Reading mutations in a minibinder against a Roadblock/LC7 domain

An aspartate sits on a loop of the target, beside a helical surface rich in alanine and glycine. The target is a Roadblock/LC7 domain-containing protein from an Anaerolineae bacterium, and the binder is an 83-residue minibinder. Every structure and every effect on binding described here is computed rather than measured.

Target sequence: MTTKKRSERLADALVELLRESSDIDGAAIVGVDGLVYSANVPQKALDEEMVGATSAAILGLSKRSVGQLKRGDFKQALIQGDDGNIIVTSLNEETLLIGLTPNDVNLGMAFAETRNMIATLTAIL

Starting binder sequence: SPEEEAARDSRIAVTAREHAGKLDDLDPEEQRARLRRIASLLRQIRSPTRQRIALQAVMLMIGAEPNAELRAAAERILDPVGQ

The two are predicted to dock like this:
Amino acid sequence: MTTKKRSERLADALVELLRESSDIDGAAIVGVDGLVYSANVPQKALDEEMVGATSAAILGLSKRSVGQLKRGDFKQALIQGDDGNIIVTSLNEETLLIGLTPNDVNLGMAFAETRNMIATLTAIL
Amino acid sequence: SPEEEAARDSRIAVTAREHAGKLDDLDPEEQRARLRRIASLLRQIRSPTRQRIALQAVMLMIGAEPNAELRAAAERILDPVGQ
Repeated sequence: MTTKKRSERLADALVELLRESSDIDGAAIVGVDGLVYSANVPQKALDEEMVGATSAAILGLSKRSVGQLKRGDFKQALIQGDDGNIIVTSLNEETLLIGLTPNDVNLGMAFAETRNMIATLTAIL
Repeated sequence: SPEEEAARDSRIAVTAREHAGKLDDLDPEEQRARLRRIASLLRQIRSPTRQRIALQAVMLMIGAEPNAELRAAAERILDPVGQ
């Protein structure tokens, strides 16, 4: 049998993203409610539910911010920490792509890589 | 149906988060009332996984607020939801 389930196709897409990228070392597909559809992230002190909850919180604050400042709908956010970056990208009204990077990466490339995944991921979703 | 139940849980989670984002506009008594409404919404989420995630997201948003009394009230009112 060769028909892949949606969950397997999402996981394969994340594996390919991480394999092809020198800038993104963790990724997750998360619902706007925080439910994790698929994740490929480091297993240190993080877990999938924390990634999901964090993503939903970032979306909530960001969506309110762009609305209050009359900047339309949320599209993408970058959060820079001392040990890496978080890129939150809207895929559609229901889902997000989360990208994690180490320090000192080419942020332009990381943005492009997450943006290039939108068509692939929305076709699966 | 399972799809309808999941959509309901998702809408409740988003609504609770929206209420949490507006707490700083309220006086302390109204903040506590809003926190109890948020707790009530979270308890209506049937999926334990979605409930846990929704609670975590709300607490992260409230933890970003500079008001220590609000954060303390949130812990008191919302932590029991996650038991």

At the start, binder helix 1 runs from that aspartate, target D33, to target R64, while helix 3 lies across target A53 and A57. Each design is made from the best one so far, called the reference, and compared with it.

Due to D24Y+T49R+M59R, the predicted interaction is reinforced. In helix 1, binder D24 only grazes target R64, whereas Y24 rests against target R64 and Q68 and hydrogen-bonds to Q68. In helix 3, position 49 stays marginal and position 59 has no lasting contact. Elsewhere, binder E65 gains a salt bridge to target R64, and binder I53 loses its contact with target L35. The tyrosine's longer reach may help, but its effect is not isolated. All three mutations enter the reference.

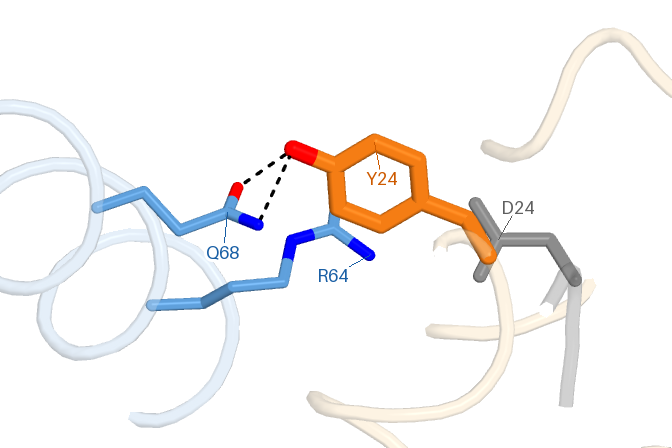
Binder D24Y beside target R64 and Q68, with the old side chain gray, the new one orange and target residues blue. Throughout, dashed lines are the polar contacts of just the one model drawn; the text follows the consensus of the predictions, so the two can differ.

In this model, G21E+I53N+L60M appears to leave the binder far worse at binding the target. In the reference, binder I53 covers target G34, E49 and A53, binder L60 covers target A53, T54 and A57, and binder G21 skims target R64. The variant cannot be placed reliably, so its contacts are unknown. A polar asparagine in a packed position is one plausible cause.

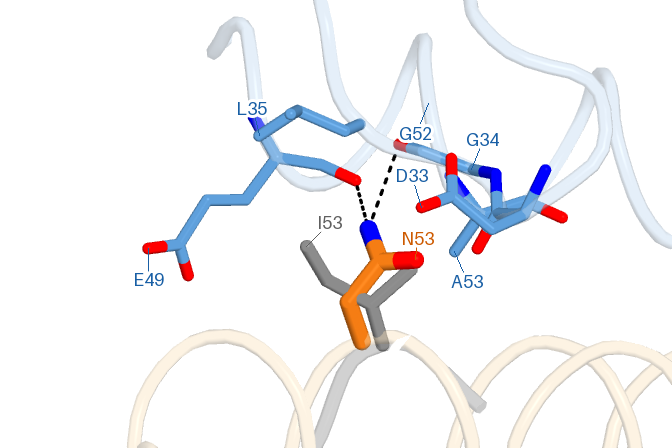
Binder I53N among target G34, L35, E49 and A53.

Next to the reference, the R17K variant is predicted to bind the target worse. Binder R17, in helix 1, hydrogen-bonds to the backbone of target V32 and A56 and leans on A56. Lysine keeps the charge and the packing but loses those bonds, which suggests that reaching the backbone matters more here than being positive.

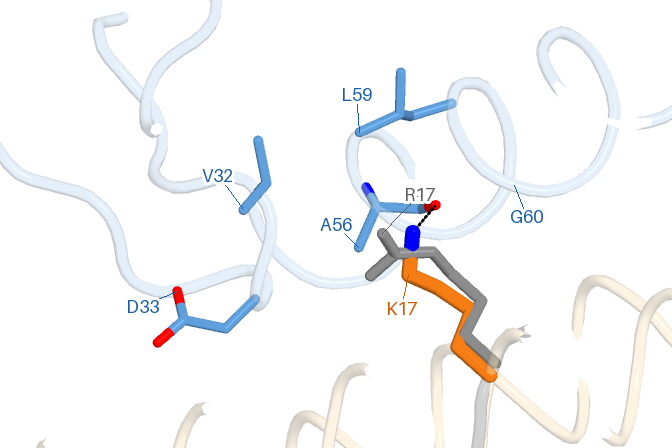
Binder R17K near target V32, D33 and A56.

If M61I is introduced into the binder, binding to the target is expected to weaken. Binder M61, in helix 3, spans target A57, G60 and L61, while isoleucine misses G60. Binder L60 also loses target T54, and a new salt bridge from binder R49 to target E48 does not compensate. Glycine leaves a hollow in a helix surface, which flexible methionine probably fills better than a shorter, branched side chain.

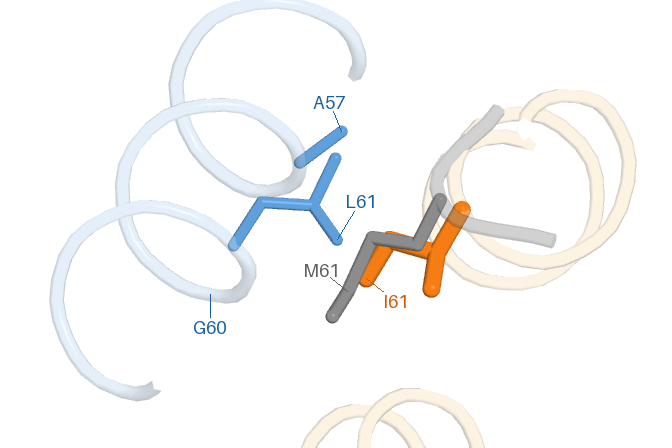
Binder M61I against target A57, G60 and L61.

R17Y on the binder: predicted binding is up on the reference. Tyrosine trades the arginine's hydrogen bonds for one to the backbone of target D33, and lies against both D33 and A56. Its ring may suit this spot by combining a broad packing face with a hydrogen-bonding tip. Farther along, binder D25 pairs with target R64 in place of binder E65, and binder Y24 lets go of target Q68. This design becomes the reference.

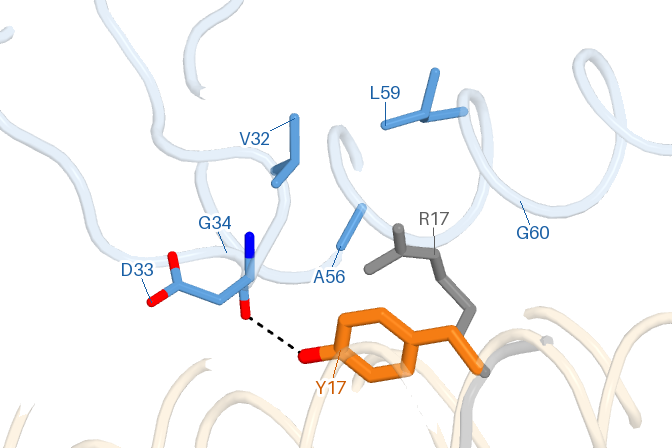
Binder R17Y beside target V32, D33, G34 and A56.

Engineered into the reference, the Y17G mutation greatly loosens modelled binding. The hydrogen bond to target D33 and the packing on D33 and A56 disappear, and glycine makes no lasting contact in their place. Glycine also tends to destabilize helices, which could add to the cost.

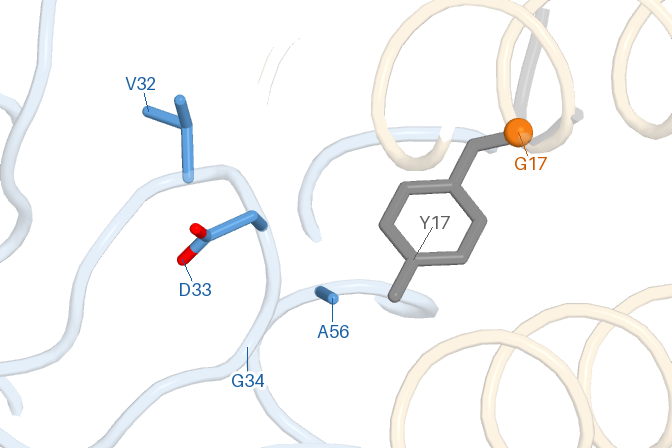
Binder Y17G with target V32, D33, G34 and A56.

Due to Y17R+R49T+M61Q, the computed interaction is severely undermined. In the reference, binder Y17 holds target D33 and A56, binder R49 now forms salt bridges with target E48 and E49, and binder M61 covers the patch around target G60. No dependable complex emerges for the variant. Two mutations merely restore starting residues, so suspicion falls on polar glutamine in a nonpolar patch, though it is not tested alone.

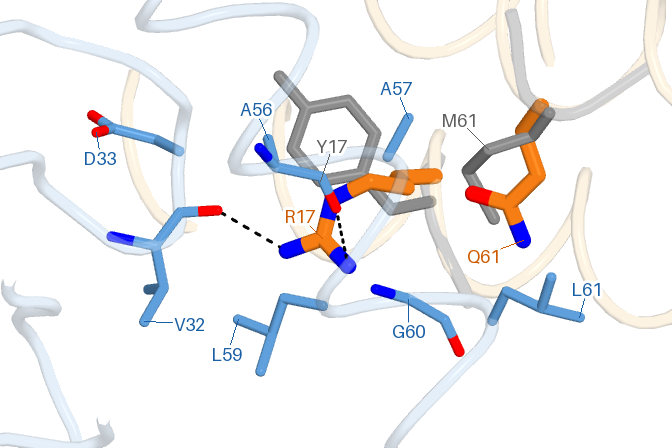
Binder Y17R and M61Q with target D33, A56, A57, G60 and L61.

In this model, S10D appears to make the binder much worse at binding the target. Binder S10, in helix 1, sits against target D33 and hydrogen-bonds to it. With aspartate there, the binder's position becomes uncertain. The likely reason is repulsion between neighboring negative charges.

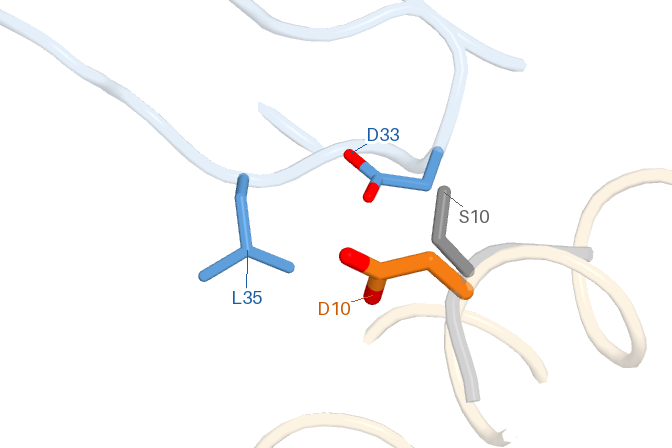
Binder S10D next to target D33 and L35.

Next to the reference, the Y17N+I53Y+Q56D variant is predicted to bind far worse. It removes the ring that meets target D33, enlarges the residue lying on target G34, L35, E49 and A53, and puts a charge against A53. Any of these could do harm, and without a trustworthy model of the complex, contacts cannot tell them apart.

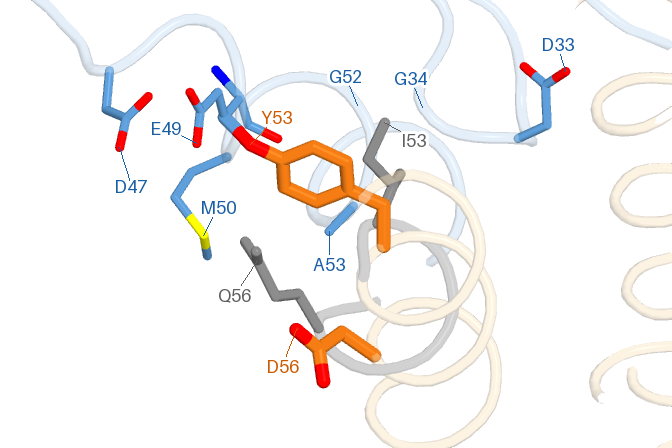
Binder I53Y and Q56D near target G34, E49, M50 and A53.

If R50K is introduced, binding is expected to weaken. At this helix 3 position, arginine and lysine both form a salt bridge with target D33, so that contact does not explain the result. Binder V14 does lose its packing against D33, hinting that arginine's geometry helps seat the target loop against helix 1.

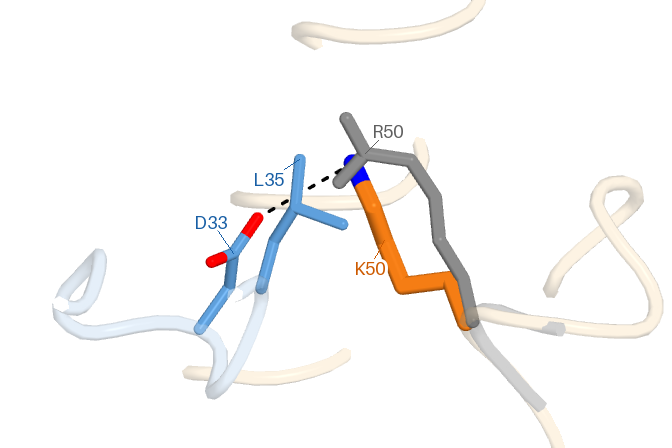
Binder R50K facing target D33 and L35.

Y24H+R50S+L60P on the binder: predicted binding is sharply down from the reference. Beforehand, binder Y24 packs against and hydrogen-bonds to target R64, binder R50 pairs with target D33, and binder L60 rests on the target helix. Afterward, no convincing arrangement is found. Serine cannot form the salt bridge, and proline is likely to distort helix 3, but each mutation's share is unknown.

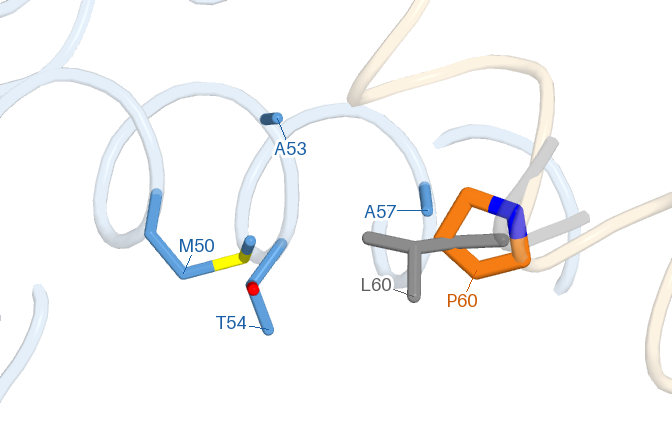
Binder L60P, with the variant laid onto the earlier design's pose, beside target M50, A53, T54 and A57.

Engineered into the reference, the D25N mutation roughly preserves predicted binding. Binder D25, in helix 1, forms a salt bridge with target R64, while asparagine makes no persistent contact. Salt bridges at the edge of an interface often add little because water competes for both partners, and that may apply here. The reference keeps D25.

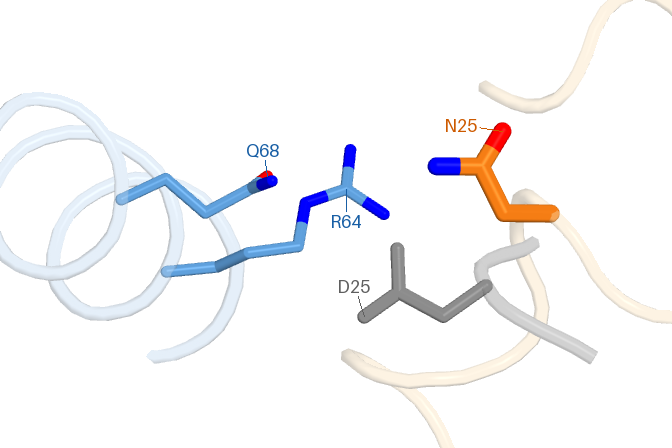
Binder D25N near target R64 and Q68.

Due to K22H+R49V+R52M, the modelled interaction is greatly undermined. Binder R49 and R52 give up their salt bridges to the acidic patch of target E48 and E49, leaving valine to brush E49 and methionine to rest on it. Binder H22 packs against target R64, which lysine hardly reaches, but binder Y24 loses its packing there and binder Q56 leaves target A53. Lost charge pairing is a reasonable explanation, although these effects are entangled.

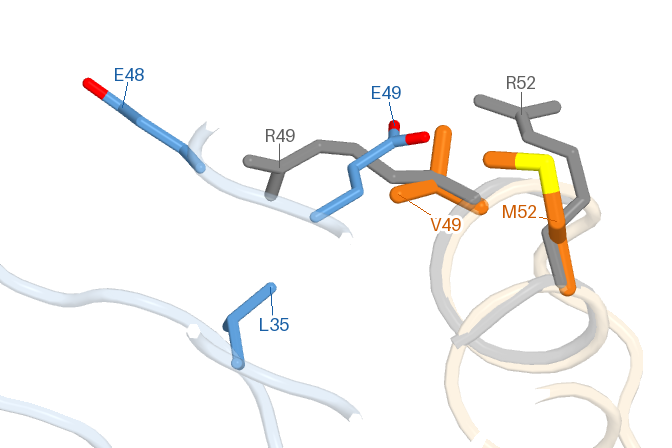
Binder R49V and R52M opposite target L35, E48 and E49.

In this model, I53F appears to leave the binder far poorer at binding the target. Binder I53 fits between target G34 and L35 on the loop and target E49 and A53 on the helix. The phenylalanine variant has no well-defined placement. Since both side chains are hydrophobic, the ring is probably too large or the wrong shape.

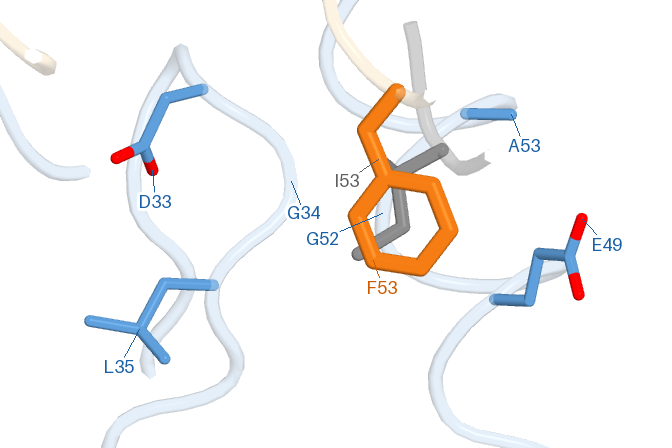
Binder I53F among target G34, L35, E49, G52 and A53.

Next to the reference, the I53S variant is computed to bind much worse. It too cannot be positioned with confidence. Small, polar serine presumably leaves unfilled the space that isoleucine occupies between target G34 and A53. Read alongside phenylalanine, it suggests that this position needs a close fit as well as nonpolar character.

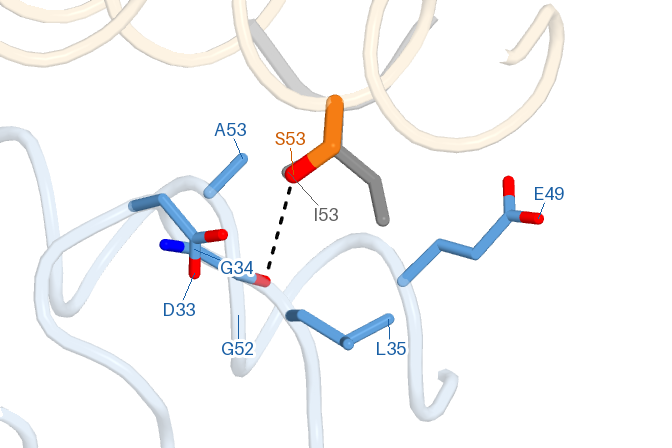
Binder I53S with target G34, L35, E49, G52 and A53.

If Q56M is introduced into the binder, binding is predicted to improve. Binder Q56, in helix 3, touches target A53, and methionine keeps that contact while also reaching target M50. Replacing an amide with a flexible nonpolar chain plausibly extends the hydrophobic interface. Binder Y24 also regains target Q68, and binder E65 pairs again with target R64, which loses its bonds to binder G21 and D25. The mutation is kept.

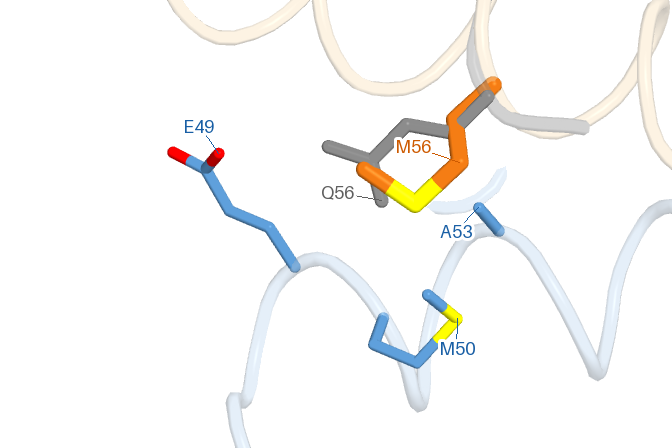
Binder Q56M beside target E49, M50 and A53.

The best design overall carries R17Y+D24Y+T49R+Q56M+M59R and is predicted to bind far better than the start, with a confidently modelled interface.

Final binder sequence: SPEEEAARDSRIAVTAYEHAGKLYDLDPEEQRARLRRIASLLRQIRSPRRQRIALMAVRLMIGAEPNAELRAAAERILDPVGQ

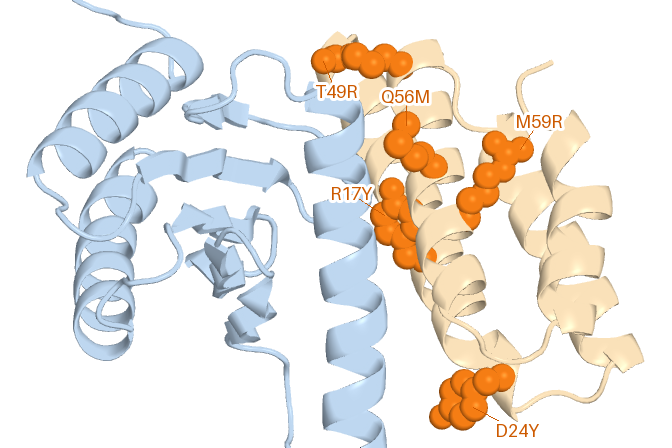
The whole final complex, with the target pale blue, the binder pale orange and side chains that differ from the start as orange spheres.

Against this target, the predictions favor a closely fitted nonpolar face on binder helix 3. Isoleucine at 53 sits between the target's loop and helix, methionine at 56 reaches target M50, binder A57 and L60 cover the area around target A53, and methionine at 61 lies over target G60. Around target D33, they favor a small hydrogen-bonding serine at binder position 10, valine packing at 14, arginine at 50, and a side chain at 17 that both packs and bonds to the backbone, with tyrosine the best of those tried.

At the edges, the favored design sets binder Y24 against target R64 and Q68, pairs binder E65 with target R64, and keeps arginines at 49 and 52 near the target's glutamates, though none of these is tested alone. The charge at binder position 25 appears dispensable. The predictions argue against aspartate at 10, lysine or glycine at 17, lysine at 50, a much larger or smaller residue at 53, and isoleucine at 61. Less directly, they also discourage polar residues or proline in the nonpolar face of helix 3.